Designing an antibody Fv against a transcriptional regulator from Gammaproteobacteria

Target sequence: MLQLIDEQDTQQAFAEYLKTKRKQAKLSREKLAVKSGVPAPTIKKFENTGQISLRQFLLLWLSLDNIS

Starting heavy and light chains, each numbered sequentially: VH: QVQLVESGPALVKPTQTLTLTCSFSGFSLSDLGMGVSWIRQPPGKALEWLALIYSNDRKFYSSSLKTRLTISKDTSKSQVVLTMTNMDPVDTATYYCARAHVFDFVDLIIFDLWGRGTLVTVSS VL: QPVLTQPPSASGTPGQRVTISCSGSSSNLGNAIVSWYQQVPGTAPKLLIYGNDIRLSGVPDRFSGSKSATSASLAISGLQSEDEADYYCAAVERDGTLYAVFGGGTKLTVL

The predicted pose of the binder on its target:
Amino acid sequence: MLQLIDEQDTQQAFAEYLKTKRKQAKLSREKLAVKSGVPAPTIKKFENTGQISLRQFLLLWLSLDNIS
Amino acid sequence: QVQLVESGPALVKPTQTLTLTCSFSGFSLSDLGMGVSWIRQPPGKALEWLALIYSNDRKFYSSSLKTRLTISKDTSKSQVVLTMTNMDPVDTATYYCARAHVFDFVDLIIFDLWGRGTLVTVSS
Amino acid sequence: QPVLTQPPSASGTPGQRVTISCSGSSSNLGNAIVSWYQQVPGTAPKLLIYGNDIRLSGVPDRFSGSKSATSASLAISGLQSEDEADYYCAAVERDGTLYAVFGGGTKLTVL
Repeated sequence: MLQLIDEQDTQQAFAEYLKTKRKQAKLSREKLAVKSGVPAPTIKKFENTGQISLRQFLLLWLSLDNIS
Repeated sequence: QVQLVESGPALVKPTQTLTLTCSFSGFSLSDLGMGVSWIRQPPGKALEWLALIYSNDRKFYSSSLKTRLTISKDTSKSQVVLTMTNMDPVDTATYYCARAHVFDFVDLIIFDLWGRGTLVTVSS
Repeated sequence: QPVLTQPPSASGTPGQRVTISCSGSSSNLGNAIVSWYQQVPGTAPKLLIYGNDIRLSGVPDRFSGSKSATSASLAISGLQSEDEADYYCAAVERDGTLYAVFGGGTKLTVL
């Protein structure tokens, strides 16, 4: 029971973190899509639901953490 | 920009304790999934992972060396410290610190930026 | 303790395609996610491939990665003299705790 809640909480935490970093960098979802290669609808779905493939998650993560 | 720099003694005598410091900039260990790892390389030999500390103060150690290793952080100084006890000539190596992206929910660590390394010689 | 096995050496001539393998025990490596690192002599390692097959930004597209249930491969097409380096695979294992593992490394010589 608690293990299922922990998994969903982890996915949502990463989605909130990436949304915050995108906004801090003043990037639209469309601009982030260009930088990451992840389609803007996929970014929107991830930010809203936490659902994304591992490959697309890594593309987003490294695109945002390498922006200074 | 992200940078990491290793510092510590170039020469250590057998049985002494080695203390290495990784000073970094351009990221924070308070960031989600962010860590610092130590990896060593004896001259002419393969890379050997030693330890990792990451954002929630979780620590992981090489199974073969864990009794000799302690990793710690000082987030306010942007430093990570590795201590290795009972040094021996076989521990002569270049010691690297590296930035790690840690996704422990899928057992994944990516070392995306490395320091230049510091050579530590253990000589009797 | 898990081991990632690489051939100790590989070679090719300019323009050729070379592959470097990385294998481990089938029960552990099958789900593992592999990264590849390049080390030019005298320098620190640098990341080339992560997530089994994703090139880091700035890595030429002649480098590619692939993975099956028991092994991973790094391929270099259009081999160039600057590709002469040591190549390491890496993965993470869980056995009571989490730990990173590097392969033994492959020295690539460009003839």

All structures and binding outcomes here are computational predictions, and none has been measured.

1. Is a gain, a loss or no change in binding predicted from light Y50N? Result: No real change, so the starting design stays. Light Tyr50, a framework residue, rests against target Leu58 and Leu62, whereas the shorter asparagine only grazes Leu58. The pose shifts: heavy His101 leaves target Asp65, while heavy Phe105 reaches target Gln11 and Phe57 and heavy Val106 meets target Leu54. These new contacts may offset the lost ones.

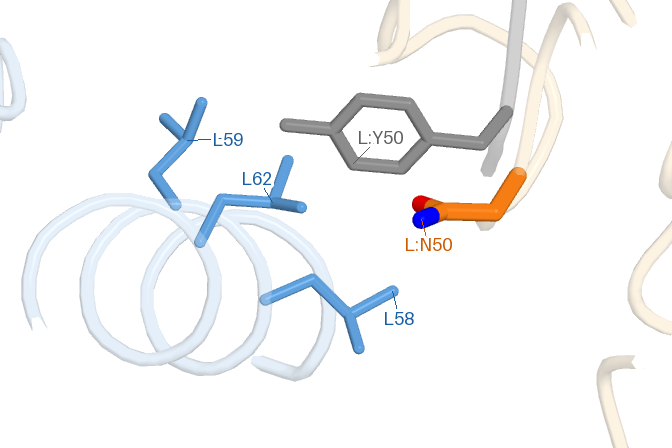
Light Y50N near target Leu58, Leu59 and Leu62, with the old side chain gray, the new one orange and target residues blue. These views use one predicted model apiece and draw its polar contacts as dashes; the text goes by what most predictions agree on, which may be fewer bonds.

2. In which direction does heavy M34N + light I54D push predicted binding? Result: Sharply downward. Heavy Met34 in CDR-H1 only brushes target Asp65, but light Ile54 in CDR-L2 packs against target Arg55 and Leu59. The variant has no reliable pose. Putting a charge beside a leucine is plausibly costly, even with an arginine nearby, though the two substitutions cannot be judged separately.

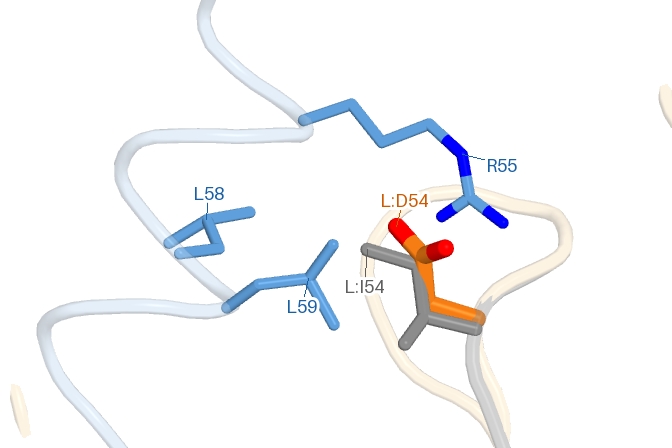
Light I54D laid onto the earlier pose, near target Arg55, Leu58 and Leu59.

3. Can I order heavy F105R without expecting to lose binding? Result: No, predicted binding drops steeply. Heavy Phe105 in CDR-H3 lies against target Thr10 and Phe14, and with arginine the complex cannot be modelled confidently. A charged side chain is probably a poor replacement for a nonpolar ring on this surface.

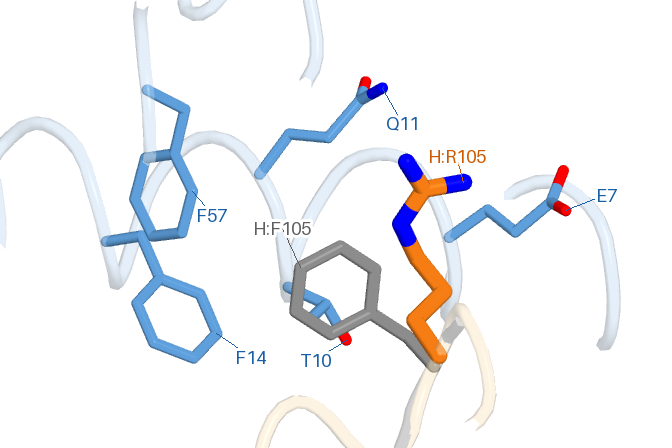
Heavy F105R laid onto the earlier pose, near target Glu7, Thr10, Phe14 and Phe57.

4. With light D53W, would the binder be expected to hold the target more firmly? Result: No, far less firmly. Light Asp53 in CDR-L2 makes only glancing contact with target Arg55, and the tryptophan variant yields no dependable pose. So faint a contact hardly explains the loss, but tryptophan may crowd the site, and it removes a negative charge that complements the arginine.

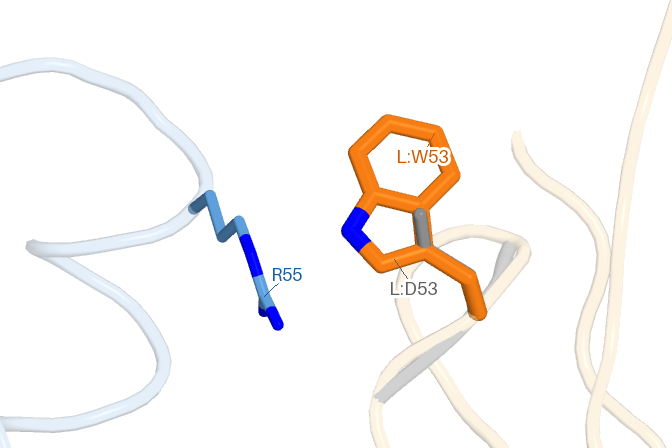
Light D53W laid onto the earlier pose, near target Arg55.

5. What does heavy L32M + light L29I do to predicted affinity? Result: It leaves it about the same, and neither substitution is kept. Heavy Leu32 in CDR-H1 sits against target Ala13, Phe14 and Tyr17. The longer, flexible methionine keeps those partners and also reaches target Trp61. Light position 29 in CDR-L1 has no lasting target contact with either residue. An added contact does not guarantee a better design.

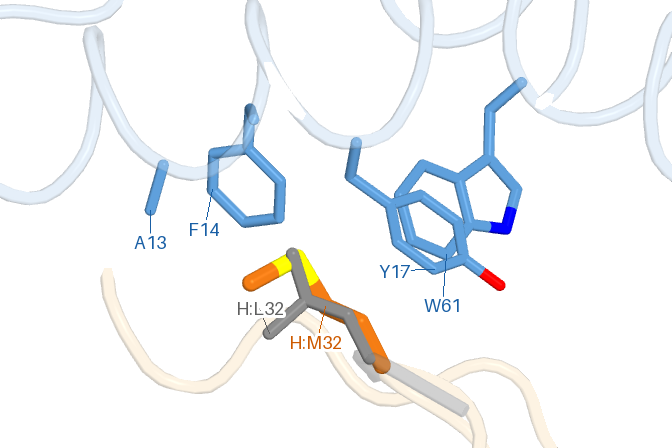
Heavy L32M near target Ala13, Phe14, Tyr17 and Trp61.

6. Does predicted binding survive heavy L108F intact? Result: No, it weakens. Heavy Leu108 in CDR-H3 nestles against target Leu58, and the phenylalanine variant has no trustworthy pose. Both side chains are hydrophobic, so the likely problem is shape: a larger, rigid ring may not fit where leucine does.

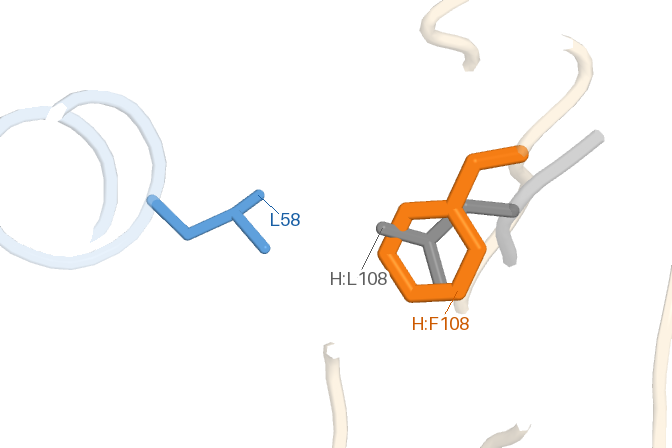
Heavy L108F near target Leu58.

7. Should we expect a gain, a loss or no change from heavy M34D + light I54G? Result: A predicted loss, with no reliable pose. Glycine removes the side chain that light Ile54 lays against target Arg55 and Leu59. Aspartate at heavy 34 would place a negative charge near target Asp65, which the methionine just touches. Either substitution could be responsible.

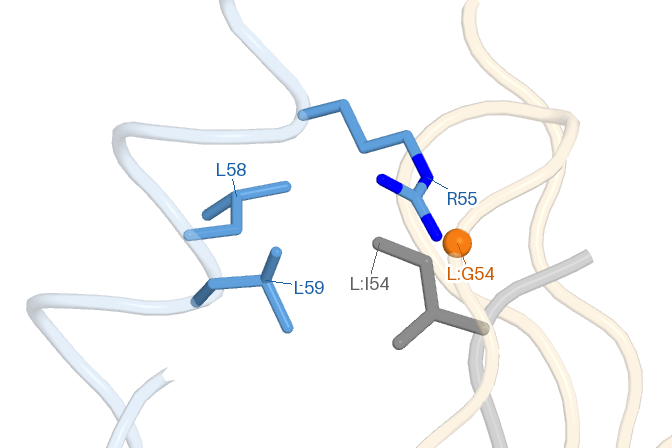
Light I54G near target Arg55, Leu58 and Leu59.

8. Which way does heavy L32M + heavy F105W move predicted binding? Result: Upward, making this the best design so far. Heavy Met32 again adds target Trp61 to its contacts with Ala13, Phe14 and Tyr17. Heavy Trp105 keeps target Thr10 and Phe14, and its broader ring extends to Phe57. Since L32M brings no gain in design 5, the tryptophan may matter more, but neither is tested alone. Both are carried forward.

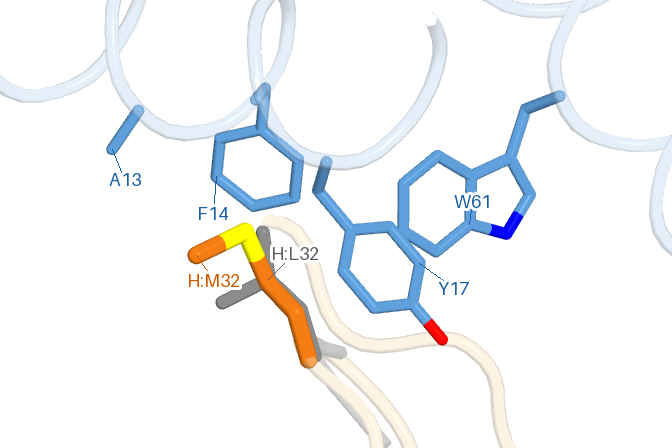
Heavy L32M near target Ala13, Phe14, Tyr17 and Trp61.

9. Can I order heavy W105M + light L56Q without expecting weaker binding? Result: Yes, predicted binding holds about steady, though the best design so far is unchanged. Methionine at heavy 105 retains target Phe14 but gives up Thr10 and Phe57. In CDR-L2, light Leu56 skims target Leu62 and Asn66, while glutamine skims only Leu62. Nonpolar contact with Phe14 may therefore matter more at heavy 105 than an aromatic ring does.

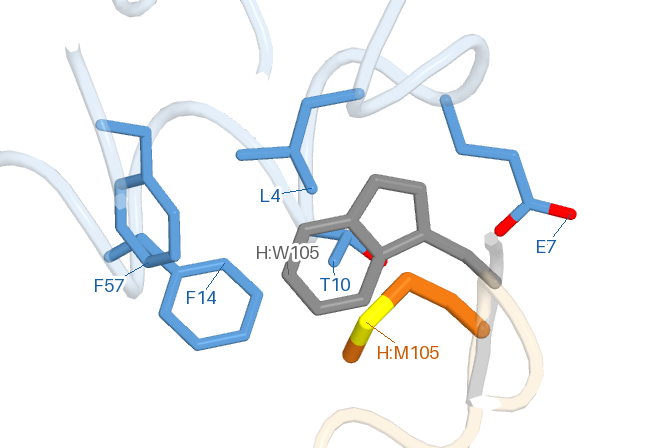
Heavy W105M near target Thr10, Phe14 and Phe57.

10. Would light I54N give a firmer predicted hold on the target? Result: No, a far weaker one. Light Ile54 packs against target Arg55 and Leu59, and with asparagine no convincing pose emerges. This design isolates a position that designs 2 and 7 change only in pairs. Aspartate, glycine and asparagine all lack isoleucine's nonpolar bulk, which suggests that this patch needs a hydrophobic partner.

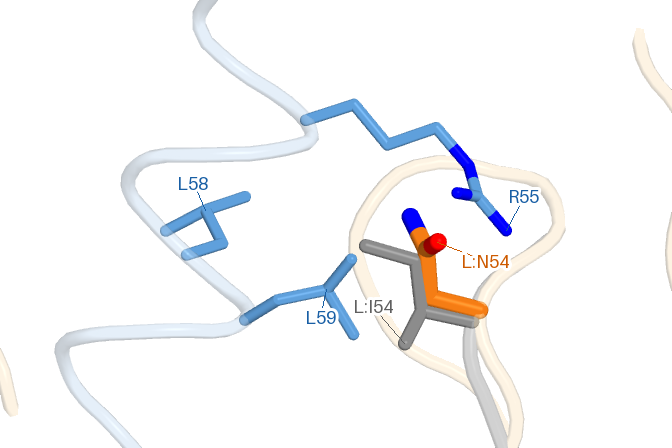
Light I54N laid onto the earlier pose, near target Arg55, Leu58 and Leu59.

11. What does light V34I do to predicted affinity? Result: It leaves it essentially unchanged, and the valine stays. Neither side chain at this CDR-L1 position makes persistent contact with the target, so the extra carbon probably has little to act on.

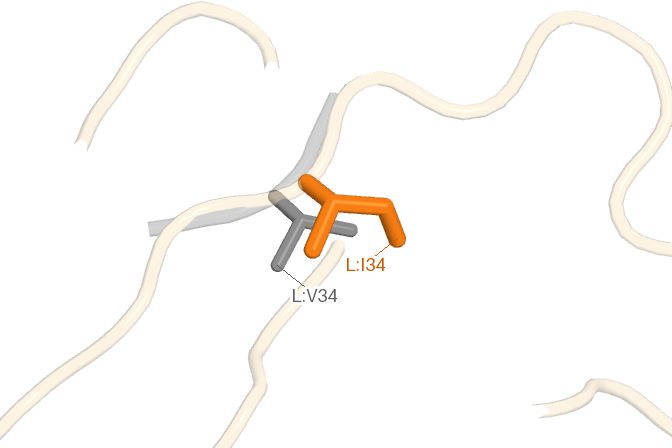
Light V34I, with no target residue close enough to be drawn.

12. Does predicted binding come through heavy D104E + light L56F intact? Result: Yes, and it improves, so both substitutions join the best design so far. Heavy 104 in CDR-H3 has no steady target contact as aspartate or glutamate. Light Phe56 has none either, losing even the leucine's faint touch on target Leu62 and Asn66. The contacts do not explain this gain, and neither substitution can be credited alone.

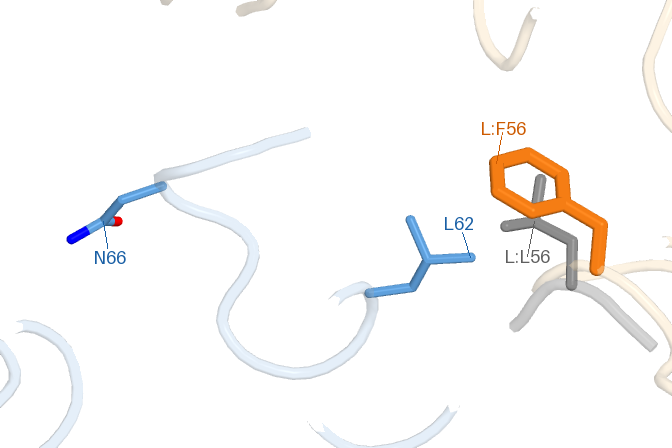
Light L56F near target Leu62 and Asn66.

13. Is heavy W105R + light Y50V predicted to bring a gain, a loss or no change? Result: A loss. In the best design so far, heavy Trp105 touches target Glu7, Thr10, Phe14 and Phe57. Arginine forms a salt bridge with Glu7 and meets Gln11, but abandons the threonine and both rings. Light Val50 keeps target Leu58 and loses Leu62. Heavy His101 also loses Leu62, while light Phe56 gains it and light Ile54 reaches Leu58. The substitutions are not separated, but design 3 supports the inference that a salt bridge cannot replace nonpolar packing at heavy 105.

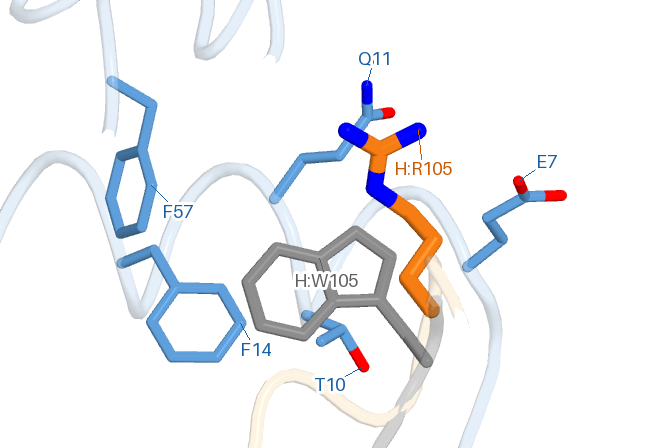
Heavy W105R near target Glu7, Thr10, Gln11, Phe14 and Phe57.

14. In which direction does heavy F27N + light I33M push predicted binding? Result: Downward. Light 33 in CDR-L1 packs against target Leu54 as either isoleucine or methionine, and heavy 27 in CDR-H1 has no stable target contact before or after. Heavy His101 even gains a hydrogen bond to target Asp65, and light Ile54 picks up target Leu58. The contacts leave the loss unexplained, although heavy Phe27 may support its loop from within.

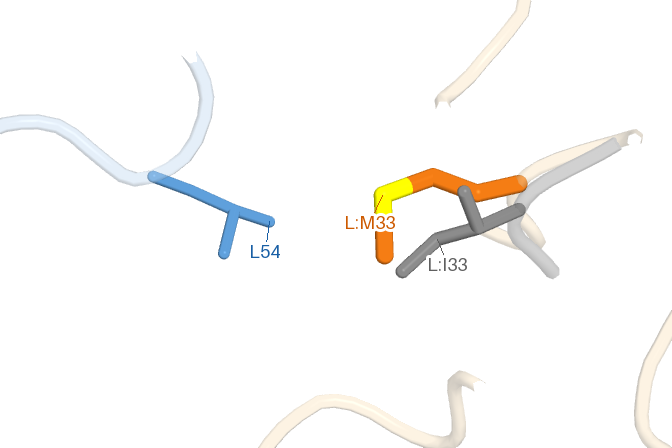
Light I33M near target Leu54.

15. Can I order light G51D without expecting to lose binding? Result: No, predicted binding drops. Light Gly51 in CDR-L2 scarcely reaches target Leu58. Aspartate presses against that leucine, and light Ile33 loses its contact with target Leu54. A carboxylate is costly to strip of water beside a nonpolar side chain, and its bulk may also nudge the neighboring loop away.

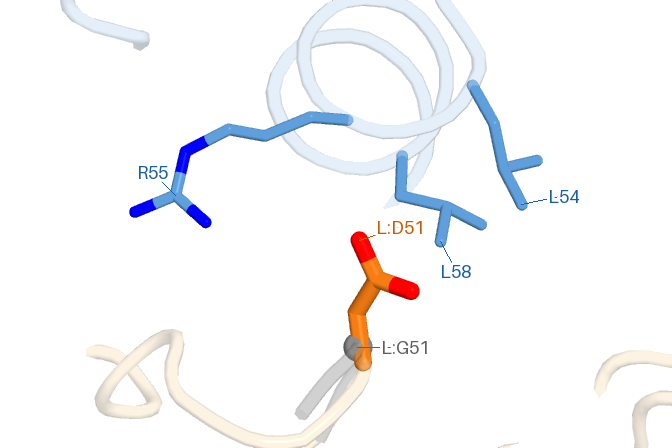
Light G51D near target Leu54, Arg55 and Leu58.

16. With heavy G33A, would the binder be expected to hold on more firmly? Result: Yes, more firmly, and the substitution is kept. Heavy Gly33 in CDR-H1 makes no steady target contact, whereas alanine tucks its methyl group against target Phe14 and Trp61. Filling a small hydrophobic gap probably outweighs the accompanying loss of contact between heavy Trp105 and target Glu7.

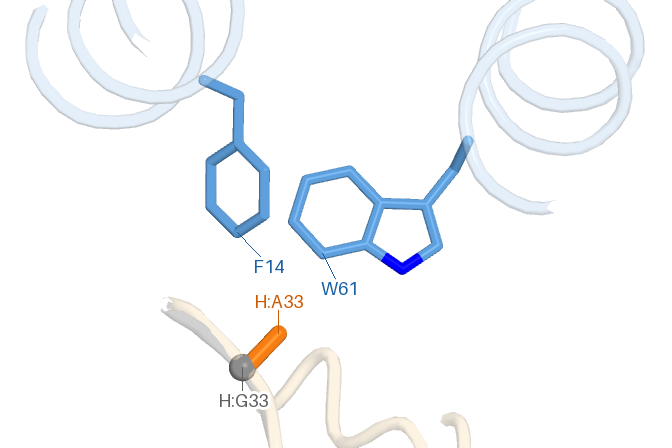
Heavy G33A near target Phe14 and Trp61.

Design 16 is the best overall, carrying heavy L32M + G33A + D104E + F105W and light L56F. Its predicted binding is far better than the starting design's, though the modelled interface is only moderately certain.

Final sequences: VH: QVQLVESGPALVKPTQTLTLTCSFSGFSLSDMAMGVSWIRQPPGKALEWLALIYSNDRKFYSSSLKTRLTISKDTSKSQVVLTMTNMDPVDTATYYCARAHVFEWVDLIIFDLWGRGTLVTVSS VL: QPVLTQPPSASGTPGQRVTISCSGSSSNLGNAIVSWYQQVPGTAPKLLIYGNDIRFSGVPDRFSGSKSATSASLAISGLQSEDEADYYCAAVERDGTLYAVFGGGTKLTVL

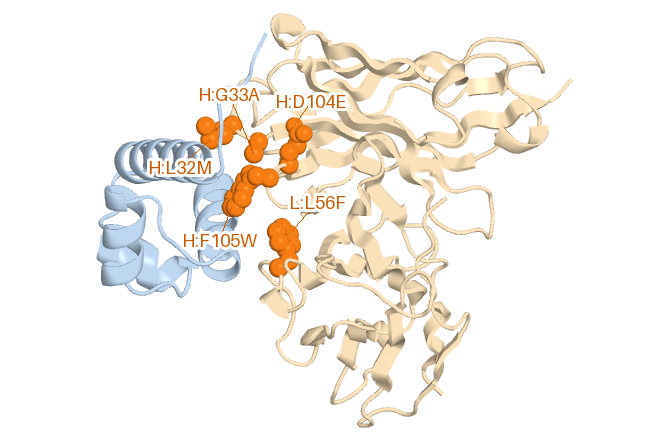
The whole final complex, with the target pale blue, the binder pale orange and side chains that differ from the start as orange spheres.

The predictions favor close nonpolar packing on this target's helices. Around target Phe14, Tyr17, Phe57 and Trp61, that means methionine or leucine at heavy 32, a small alanine at heavy 33, and tryptophan or another sizable hydrophobic residue at heavy 105. Heavy Phe103, never varied, sits centrally against target Phe14, Phe57, Leu58 and Trp61. Along the target's leucines, the predictions favor heavy Leu108 on Leu58 and light Ile54 on Leu59 and Arg55. Light Tyr50 covers target Leu58 and Leu62 but appears replaceable by asparagine.

Polar contacts complete the modelled interface. Light Asp53 forms a salt bridge with target Arg55, heavy Arg99 forms one with target Asp65, and heavy His101 hydrogen-bonds to target Trp61. Heavy Asp112 lies near the like-charged target Asp65, a possible liability that remains untested. The predictions argue against arginine at heavy 105, aspartate at light 51, bulky rings at heavy 108 or light 53, and any loss of hydrophobic bulk at light 54.